Biochemist: How does a small helical binder grip a site that mixes greasy helix faces, charged side chains and a loop? The target is PhoU, a phosphate-specific transport system accessory protein from Spirochaetota.

Target sequence: MCMVFNKIIELKETIVLQSNRIEKMLQNCLKGVIAKDSLVIDKVVNKHEKKINKNEIKIDEVITAILALYHPEAKDLRYVLMMARMNYDLERMGDHCVEIAESAFFLLDKPEVKPLIDIPRMFESTINMLQETVTAFINEDVVLSMAIHQKDNEIENIANQVFRELLTYMISDPKKIENAFHLITISTNLVKISELITNIAEATIYIVEGKVVKHTKEKSEKTFDVKIAAEPEDGQ

Starting binder, 74 residues: MSQFEKSVKKLSQIQIDRLEEEVGPYKDEPEYKEIMRTLKALRDKDFTPEQDKQVQEILVNAIKKLLEFIKKHQ

A model of the two together, with the target as the first chain:
């Protein structure tokens, strides 16, 4: 067994531990929202996020050392490069968890805008998606990795429904706008996390098959241009 | 016009009224002008269903900026 293979295994284990911490942060955010538990919210912001960031730096240093000292090739190179991408994406998931936690903290002493059914479901779906995607990464499971996009689509659909429903509440009762905004923020950050989880699934496919899965954006669509429409410039 | 587009326009007007009522004395500040410009664009400009996600992001950001600006001047 060559030296670089053992270094890749150790790095893979460290990446999995980072993903476990992201899962813990999501569970604490969910508990904070449902149970209005300020202590678990505080742990997300003041403990777990700091450990994610510290470990991200250490992982980057290990990746750099592996590339410089061992010159990995083929699948080993793909592993190291994809773990560098995953390290970045896991840190970004941590940032989104902090955003969720800050909105959950704001809502602790606020009346409900509406019954919370869809947001706990979004948390649970995101947590399950992360668990499956990390398992697929560990097992090099391309089939499971290919299926992850359906879960991302389901989470996005729930978020669209949540937004449209909250829009109705904000129109009916403007006093609810700030609280509804924070619920939208939670839902939006969960969608951002699920998008980052799909990057891990794509990384697994790339490691195993050596080809990049592209997302096609086909639409040549008009951009909604706020600057042009919002500038009531008259000549001087 | 879709129900989503109607709702966005209606909420944008509510937010314009709130901006004028609660922070009208600060209308010369660049932040006030930017928020007002964005809300008027959302109120006045038609958009297609393909633009719904982009418009949602713009509206949410405008609400965020309005809430922050109101708090700044409380």
């Amino acid at each position: 067994m060559c030296m670089v293979f053992n270094k890749i295994i150790e790095l893979k284990e460290t990446i999995v531990l980072q993903s476990n911490r992201i899962e813990k942060m999501l569970q604490n955010c969910l508990k904070g929202v449902i149970a209005k538990d300020s202590l678990v919210i505080d742990k997300v912001v003041n403990k777990h996020e700091k450990k994610i960031n510290k470990n991200e730096i250490k992982i980057d240093e290990v990746i750099t050392a592996i590339l410089a000292l061992y010159h990995p090739e083929a699948k080993d190179l793909r592993y190291v490069l994809m773990m560098a991408r995953m390290n970045y994406d896991l840190e970004r998931m941590g940032d989104h968890c902090v955003e969720i936690a800050e909105s959950a903290f704001f809502l602790l002493d606020k009346p409900e805008v509406k019954p919370l059914i869809d947001i706990p479901r979004m948390f649970e779906s995101t947590i399950n998606m992360l668990q499956e995607t990390v398992t697929a990464f560990i097992n090099e499971d391309v089939v499971l990795s290919m299926a992850i996009h359906q879960k991302d689509n389901e989470i996005e659909n729930i978020a669209n429904q949540v937004f449209r429903e909250l829009l109705t509440y904000m129109i009916s009762d403007p006093k609810k706008i700030e609280n509804a905004f924070h619920l939208i923020t939670i839902s939006t950050n969960l969608v951002k996390i699920s998008e980052l989880i799909t990057n891990i699934a794509e990384a697994t496919i790339y490691i195993v098959e050596g080809k990049v899965v592209k997302h096609t954006k086909e639409k040549s669509e008009k951009t909604f241009d706020v600057k042009i429409a919002a500038e009531p410039e008259d000549g001087q | 016009m879709s129900q989503f587009e109607k709702s966005v326009k209606k909420l944008s007007q509510i937010q314009i009224d709130r901006l004028e009522e609660e922070v009208g004395p600060y209308k010369d500040e660049p932040e006030y002008k930017e928020i007002m410009r964005t809300l008027k664009a959302l109120r006045d400009k038609d958009f297609t269903p393909e633009q719904d996600k982009q418009v949602q992001e713009i509206l949410v950001n405008a609400i965020k900026k309005l809430l922050e600006f109101i708090k700044k001047h409380q």

Structural biologist: It has to cover nonpolar surface without stranding charges. Every structure and outcome here is computed, with no experimental check. Initially, binder helices 1 and 3 lie against target helical residues, including Phe163, Leu167 and Phe181, while helix 3 and the loop before it meet target Phe224. Residues numbered above 74 are always the target's.

Biochemist: Weaker or stronger: the binder with lysine 53 to histidine and valine 60 to phenylalanine?

Structural biologist: Much stronger, by prediction, and it becomes the baseline. In helix 3, His53 gives up the salt bridge to target Glu156. Phe60 keeps Phe181 and Ile184 and trades Phe163 for Thr185, while binder Leu59 picks up Phe163 and Ile63 reaches Met170. Fuller nonpolar packing may explain the gain, but neither edit is isolated.

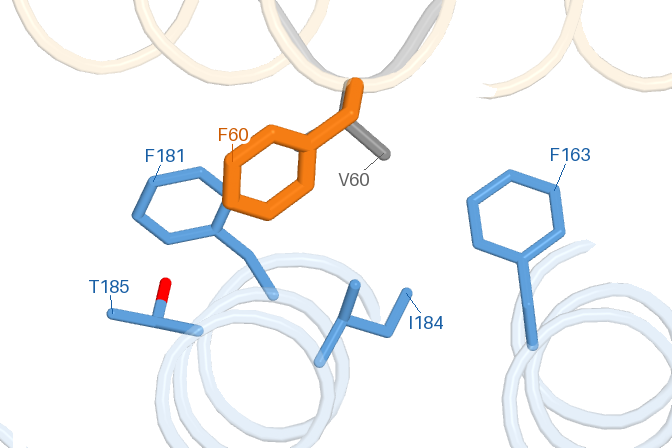
Valine 60 to phenylalanine by Phe163, Phe181, Ile184 and Thr185, with the old side chain gray, the new orange and target residues blue. The close-ups each come from a single predicted structure, whose polar contacts are dashed; only those that persist from model to model count as bonds in the text.

Biochemist: Better, worse or a tie for glutamine 56 to arginine, in helix 3?

Structural biologist: Worse in the model. Arginine keeps the hydrogen bond to target Asn160 and the contact with Phe163, but binder Ile63 loses Met170. A positive charge near target Arg164 may be unwelcome.

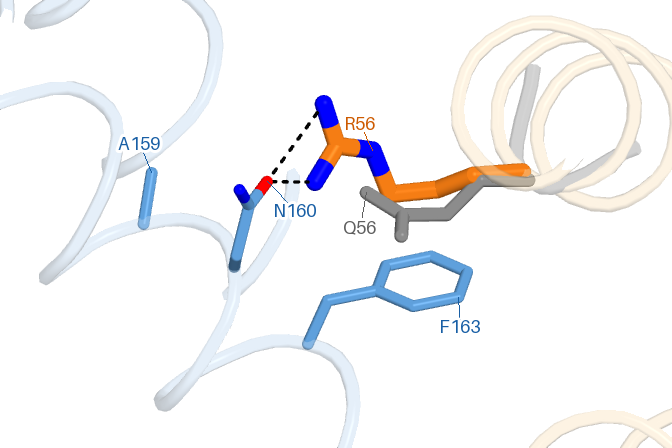
Glutamine 56 to arginine beside target Ala159, Asn160 and Phe163.

Biochemist: Does aspartate 44 to proline, with isoleucine 58 to valine, compromise recognition?

Structural biologist: Yes, severely, in the prediction, which finds no reliable arrangement. Asp44 has no lasting target contact, but proline could distort the end of helix 2. Valine shortens a helix 3 side chain resting on target Phe224 and Val226. Either could be responsible.

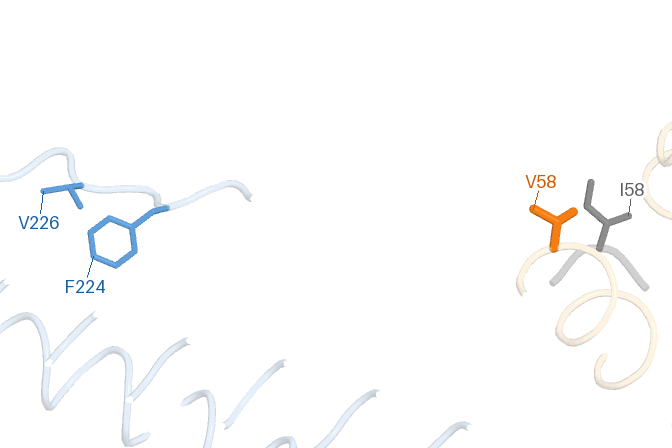
Isoleucine 58 to valine near target Phe224 and Val226.

Biochemist: Would you expect glutamine 15 to aspartate, with leucine 67 to isoleucine, to loosen the hold?

Structural biologist: Yes, the predicted hold loosens greatly, and the placement becomes uncertain. Gln15, in helix 1, grazes target Ile177, while Leu67, in helix 3, lies against Glu178 and Phe181. A charge beside nonpolar surface could hurt, as could branching close to the helix backbone.

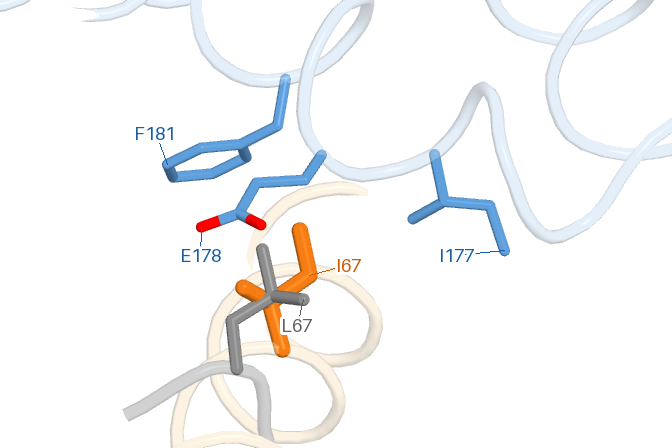
Leucine 67 to isoleucine beside target Ile177, Glu178 and Phe181.

Biochemist: Do lysine 45 to phenylalanine, glutamine 54 to histidine and lysine 64 to valine improve recognition?

Structural biologist: No, predicted recognition worsens sharply. Phe45, in the binder's loop, only skims target Phe224. In helix 3, His54 abandons glutamine's hydrogen bond to the Phe224 backbone for Glu221 and Asp225, while Val64 still meets Phe181. Binder Ala41 and Ile58 lose Val226, suggesting a poorer fit around the target's loop.

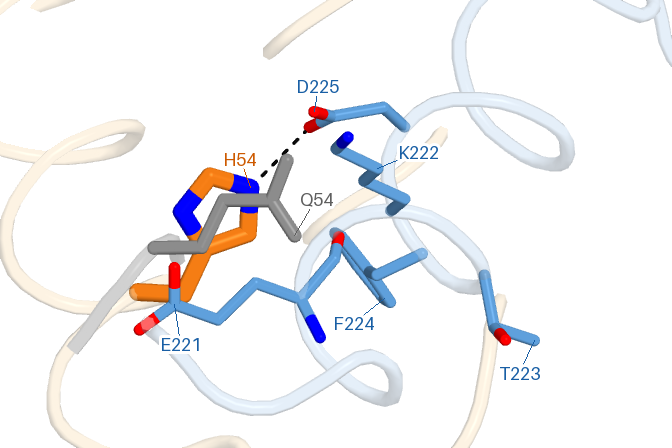
Glutamine 54 to histidine alongside target Glu221 through Asp225.

Biochemist: Weaker or stronger with valine 8 to asparagine?

Structural biologist: Much weaker, as computed, with no dependable binding geometry. Val8 only brushes target Leu167, so contacts explain little. Perhaps a polar amide disturbs the packing of helix 1 within the binder.

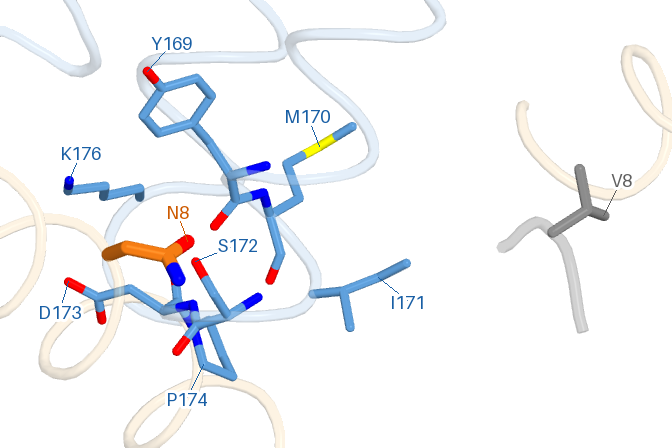
Valine 8 to asparagine, overlaid on the earlier design's pose, with target Tyr169 through Pro174 and Lys176.

Biochemist: How would you tag isoleucine 58 to glutamate: better, worse or tied?

Structural biologist: Far worse, by prediction. Glutamate loses isoleucine's contacts with target Phe224 and Val226, the binder shifts, and its Ala41, Leu42 and Lys45 also lose packing against that loop. A carboxylate is probably too costly to bury there.

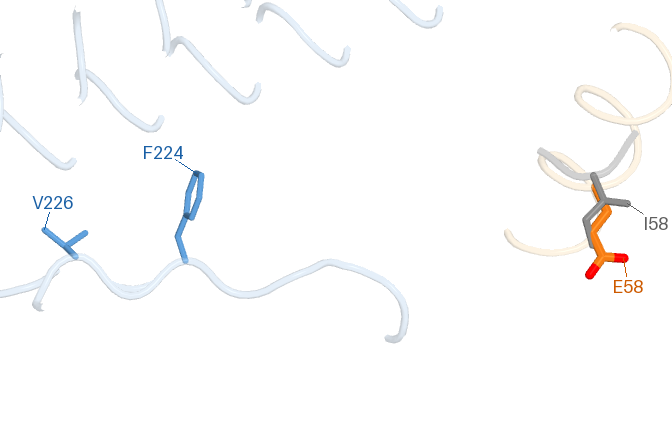
Isoleucine 58 to glutamate near target Phe224 and Val226.

Biochemist: Does valine 55 to phenylalanine compromise recognition?

Structural biologist: Yes, predicted recognition suffers badly, and the binder finds no convincing position. Val55, in helix 3, sits against target Phe224, and there may be no room for a ring.

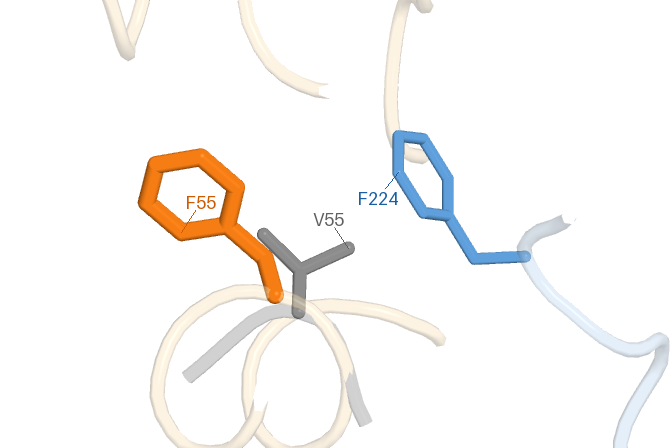
Valine 55 to phenylalanine, overlaid on the earlier design's pose, with target Phe224.

Biochemist: Should lysine 45 to threonine loosen the hold?

Structural biologist: No, it tightens the modelled hold, and this candidate becomes the baseline. Threonine keeps the contact with target Phe224 but drops lysine's hydrogen bond to the Asp225 backbone. The contacts don't explain the gain, though a shorter side chain may cost less to immobilize.

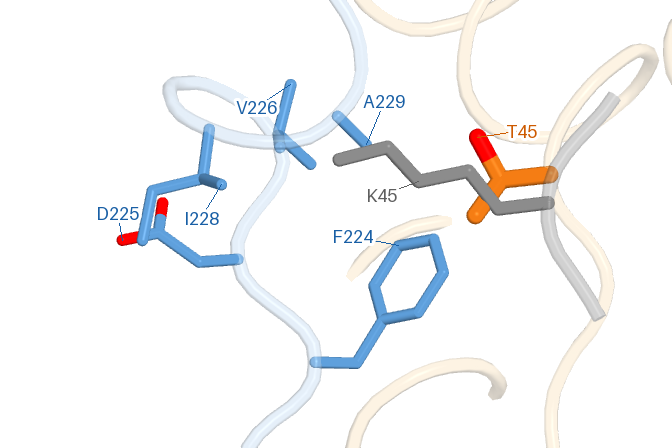
Lysine 45 to threonine near target Phe224, Asp225, Val226, Ile228 and Ala229.

Biochemist: Does glutamine 56 to methionine improve recognition?

Structural biologist: No, predicted recognition is about the same, so the baseline stays. Methionine keeps target Phe163 and exchanges the Asn160 hydrogen bond for packing against Arg164, apparently an even trade.

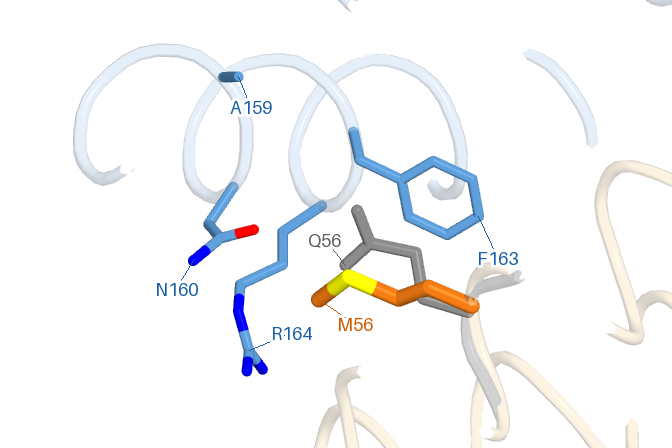
Glutamine 56 to methionine among target Ala159, Asn160, Phe163 and Arg164.

Biochemist: Weaker or stronger with glutamate 21 to aspartate, glutamine 56 to serine and phenylalanine 60 to valine?

Structural biologist: Much weaker in the model. Position 21, in helix 1, stays clear of the target. Ser56 lacks the Asn160 hydrogen bond, Val60 swaps Thr185 for Phe163, and binder Ile63 loses Met170. Shrinking both side chains may leave the interface underfilled.

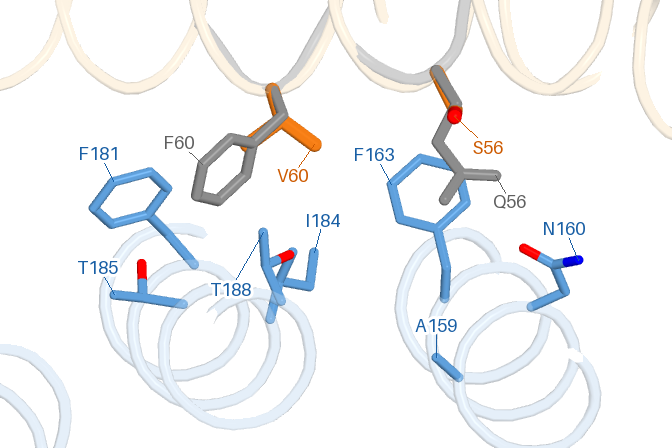
Phenylalanine 60 to valine and glutamine 56 to serine, near target Asn160, Phe163, Phe181, Ile184 and Thr185.

Biochemist: Better, worse or a tie for arginine 18 to glutamine with phenylalanine 60 to leucine?

Structural biologist: A predicted tie, leaving the baseline unchanged. Position 18, in helix 1, grazes target Ile177 either way. Leu60 keeps Ile184 and contacts Phe163 instead of Phe181 and Thr185, while binder Leu11 loses Ile171 and Gln56 its hydrogen bond. So position 60 may not require a ring.

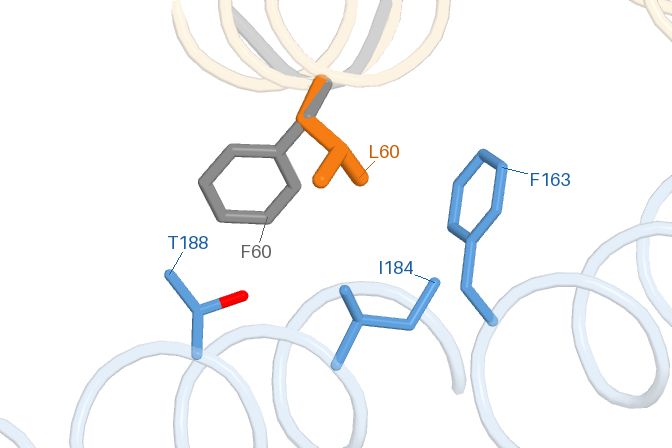
Phenylalanine 60 to leucine, with the old binder overlaid on the new pose, near target Phe163, Ile184 and Thr188.

Biochemist: Does aspartate 52 to threonine compromise recognition?

Structural biologist: Yes, computed recognition declines. Asp52, in helix 3, forms a salt bridge with target Arg164, whereas the neutral threonine makes no lasting contact. That charge pair appears to contribute.

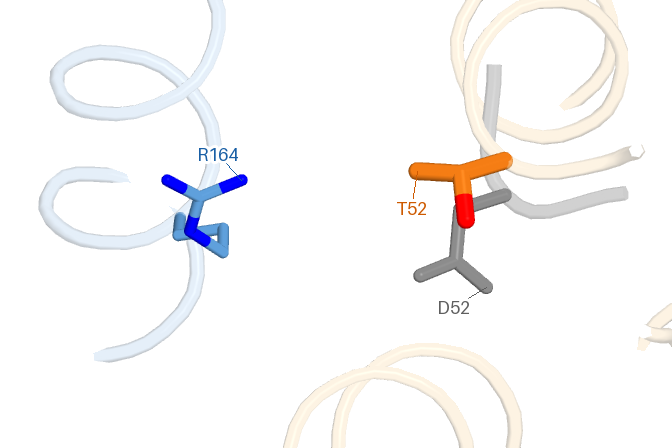
Aspartate 52 to threonine near target Arg164.

Biochemist: Would you expect valine 8 to methionine to loosen the hold?

Structural biologist: Yes, the predicted hold is far looser. Methionine packs against target Phe163 and Leu167, but binder Leu11 loses Ile171, Ile63 loses Met170, and Gln56 loses its Asn160 hydrogen bond. Taken with the asparagine result, this suggests position 8 needs something both compact and nonpolar.

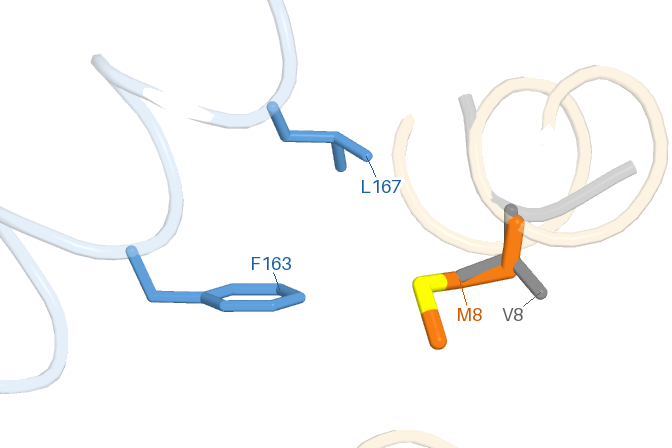
Valine 8 to methionine beside target Phe163 and Leu167.

Biochemist: Do leucine 11 to phenylalanine, threonine 38 to glutamate and glutamine 56 to methionine improve recognition?

Structural biologist: Yes, predicted recognition improves, making this the baseline. Phe11, in helix 1, covers the same target residues as leucine: Leu167, Met170, Ile171 and Ile177. Glu38, in helix 2, skims Ala229 rather than Val226, and Met56 lies across Asn160, Phe163 and Arg164. Binder Arg18 gains Pro174 and Leu59 gains Leu167, though Ile14 and Leu42 lose contacts. Methionine alone ties, pointing toward the other edits or the combination.

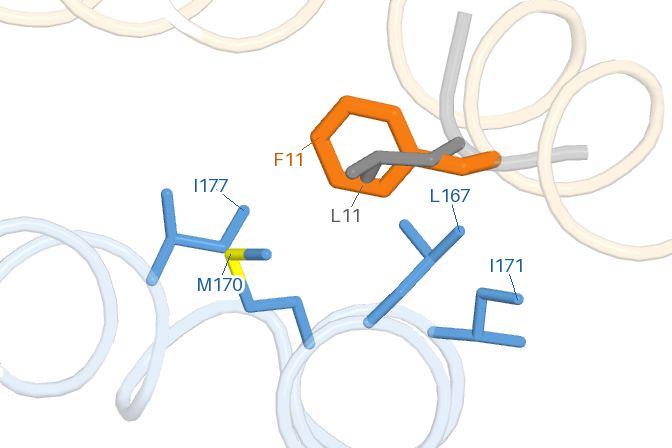
Leucine 11 to phenylalanine against target Leu167, Met170, Ile171 and Ile177.

Biochemist: Weaker or stronger with phenylalanine 11 to leucine?

Structural biologist: Weaker, by prediction. Leucine misses target Ile177 here, and the new contacts of binder Arg18 and Leu59 vanish, although Ile14 regains Ile171 and Pro174. This reversal isolates a contribution from Phe11, whose ring probably fills the patch better.

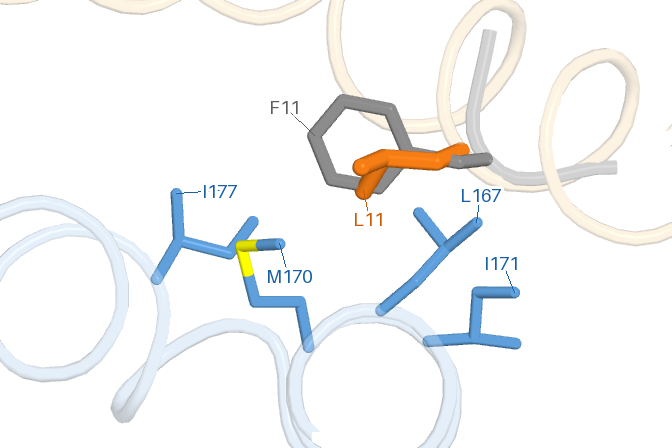
Phenylalanine 11 to leucine against target Leu167, Met170, Ile171 and Ile177.

Biochemist: How would you tag phenylalanine 4 to tyrosine, phenylalanine 47 to methionine and leucine 59 to alanine together?

Structural biologist: Far worse, as modelled, and the binder moves. Tyr4, in helix 1, and Ala59 both keep target Phe163 but lose Leu167. Met47, in the loop, loses Phe224, and binder Met56 slips off Asn160 and Arg164. Nonpolar packing thins in several places, so no single edit can be blamed.

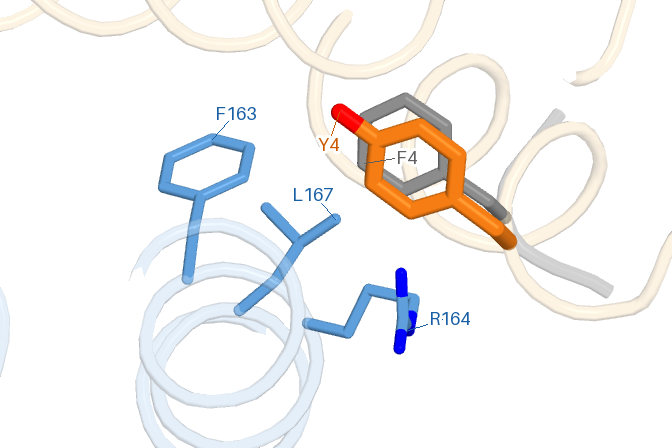
Phenylalanine 4 to tyrosine beside target Phe163, Arg164 and Leu167.

Biochemist: Do phenylalanine 47 to leucine, glutamine 51 to glutamate and methionine 56 to tryptophan compromise recognition?

Structural biologist: Yes, predicted recognition falls steeply, and the binder shifts. Leu47 loses target Phe224, as does Glu51 in helix 3, where glutamine only brushes it. Trp56 retains just Phe163. Losing the ring at 47, crowding at 56 or the added charge could each contribute.

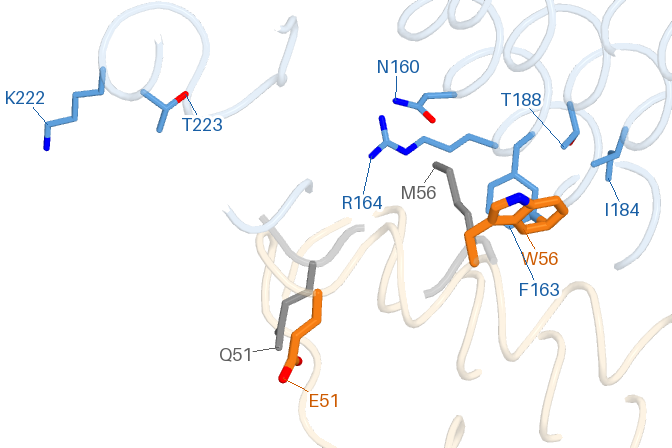
Methionine 56 to tryptophan and glutamine 51 to glutamate, near target Asn160, Phe163, Arg164, Lys222 and Thr223.

Biochemist: Which design comes out best overall?

Structural biologist: The baseline carrying Phe11, Glu38, Thr45, His53, Met56 and Phe60. It is predicted to bind far better than the start, with a confidently modelled interface.

Final sequence: MSQFEKSVKKFSQIQIDRLEEEVGPYKDEPEYKEIMRELKALRDTDFTPEQDHQVMEILFNAIKKLLEFIKKHQ

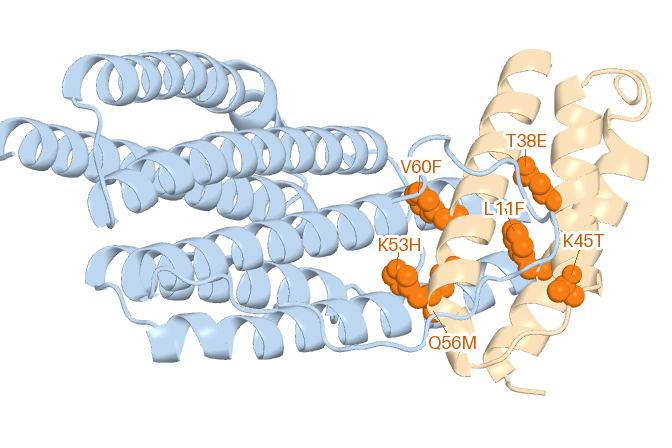
The final complex, target pale blue and binder pale orange, with side chains that differ from the start as orange spheres.

Biochemist: So what does this target want from a binder?

Structural biologist: The predictions favor well-fitted nonpolar side chains on its helices: phenylalanine at binder position 11 over Leu167, Met170, Ile171 and Ile177, and phenylalanine or possibly leucine at 60 by Ile184. Binder Phe4 and Leu59 cover Phe163 and Leu167, while Ile63 and Leu67 cover Phe181, though none is tested alone. Around target Phe224, they favor threonine at 45, a small valine at 55, isoleucine at 58 and probably the ring at 47. Target Arg164 is best met by aspartate at 52, with glutamine or methionine at 56.

They disfavor a charge at 58, arginine at 56, a ring at 55, and polar or longer replacements for Val8. Added contact helps only when the neighboring side chains still fit.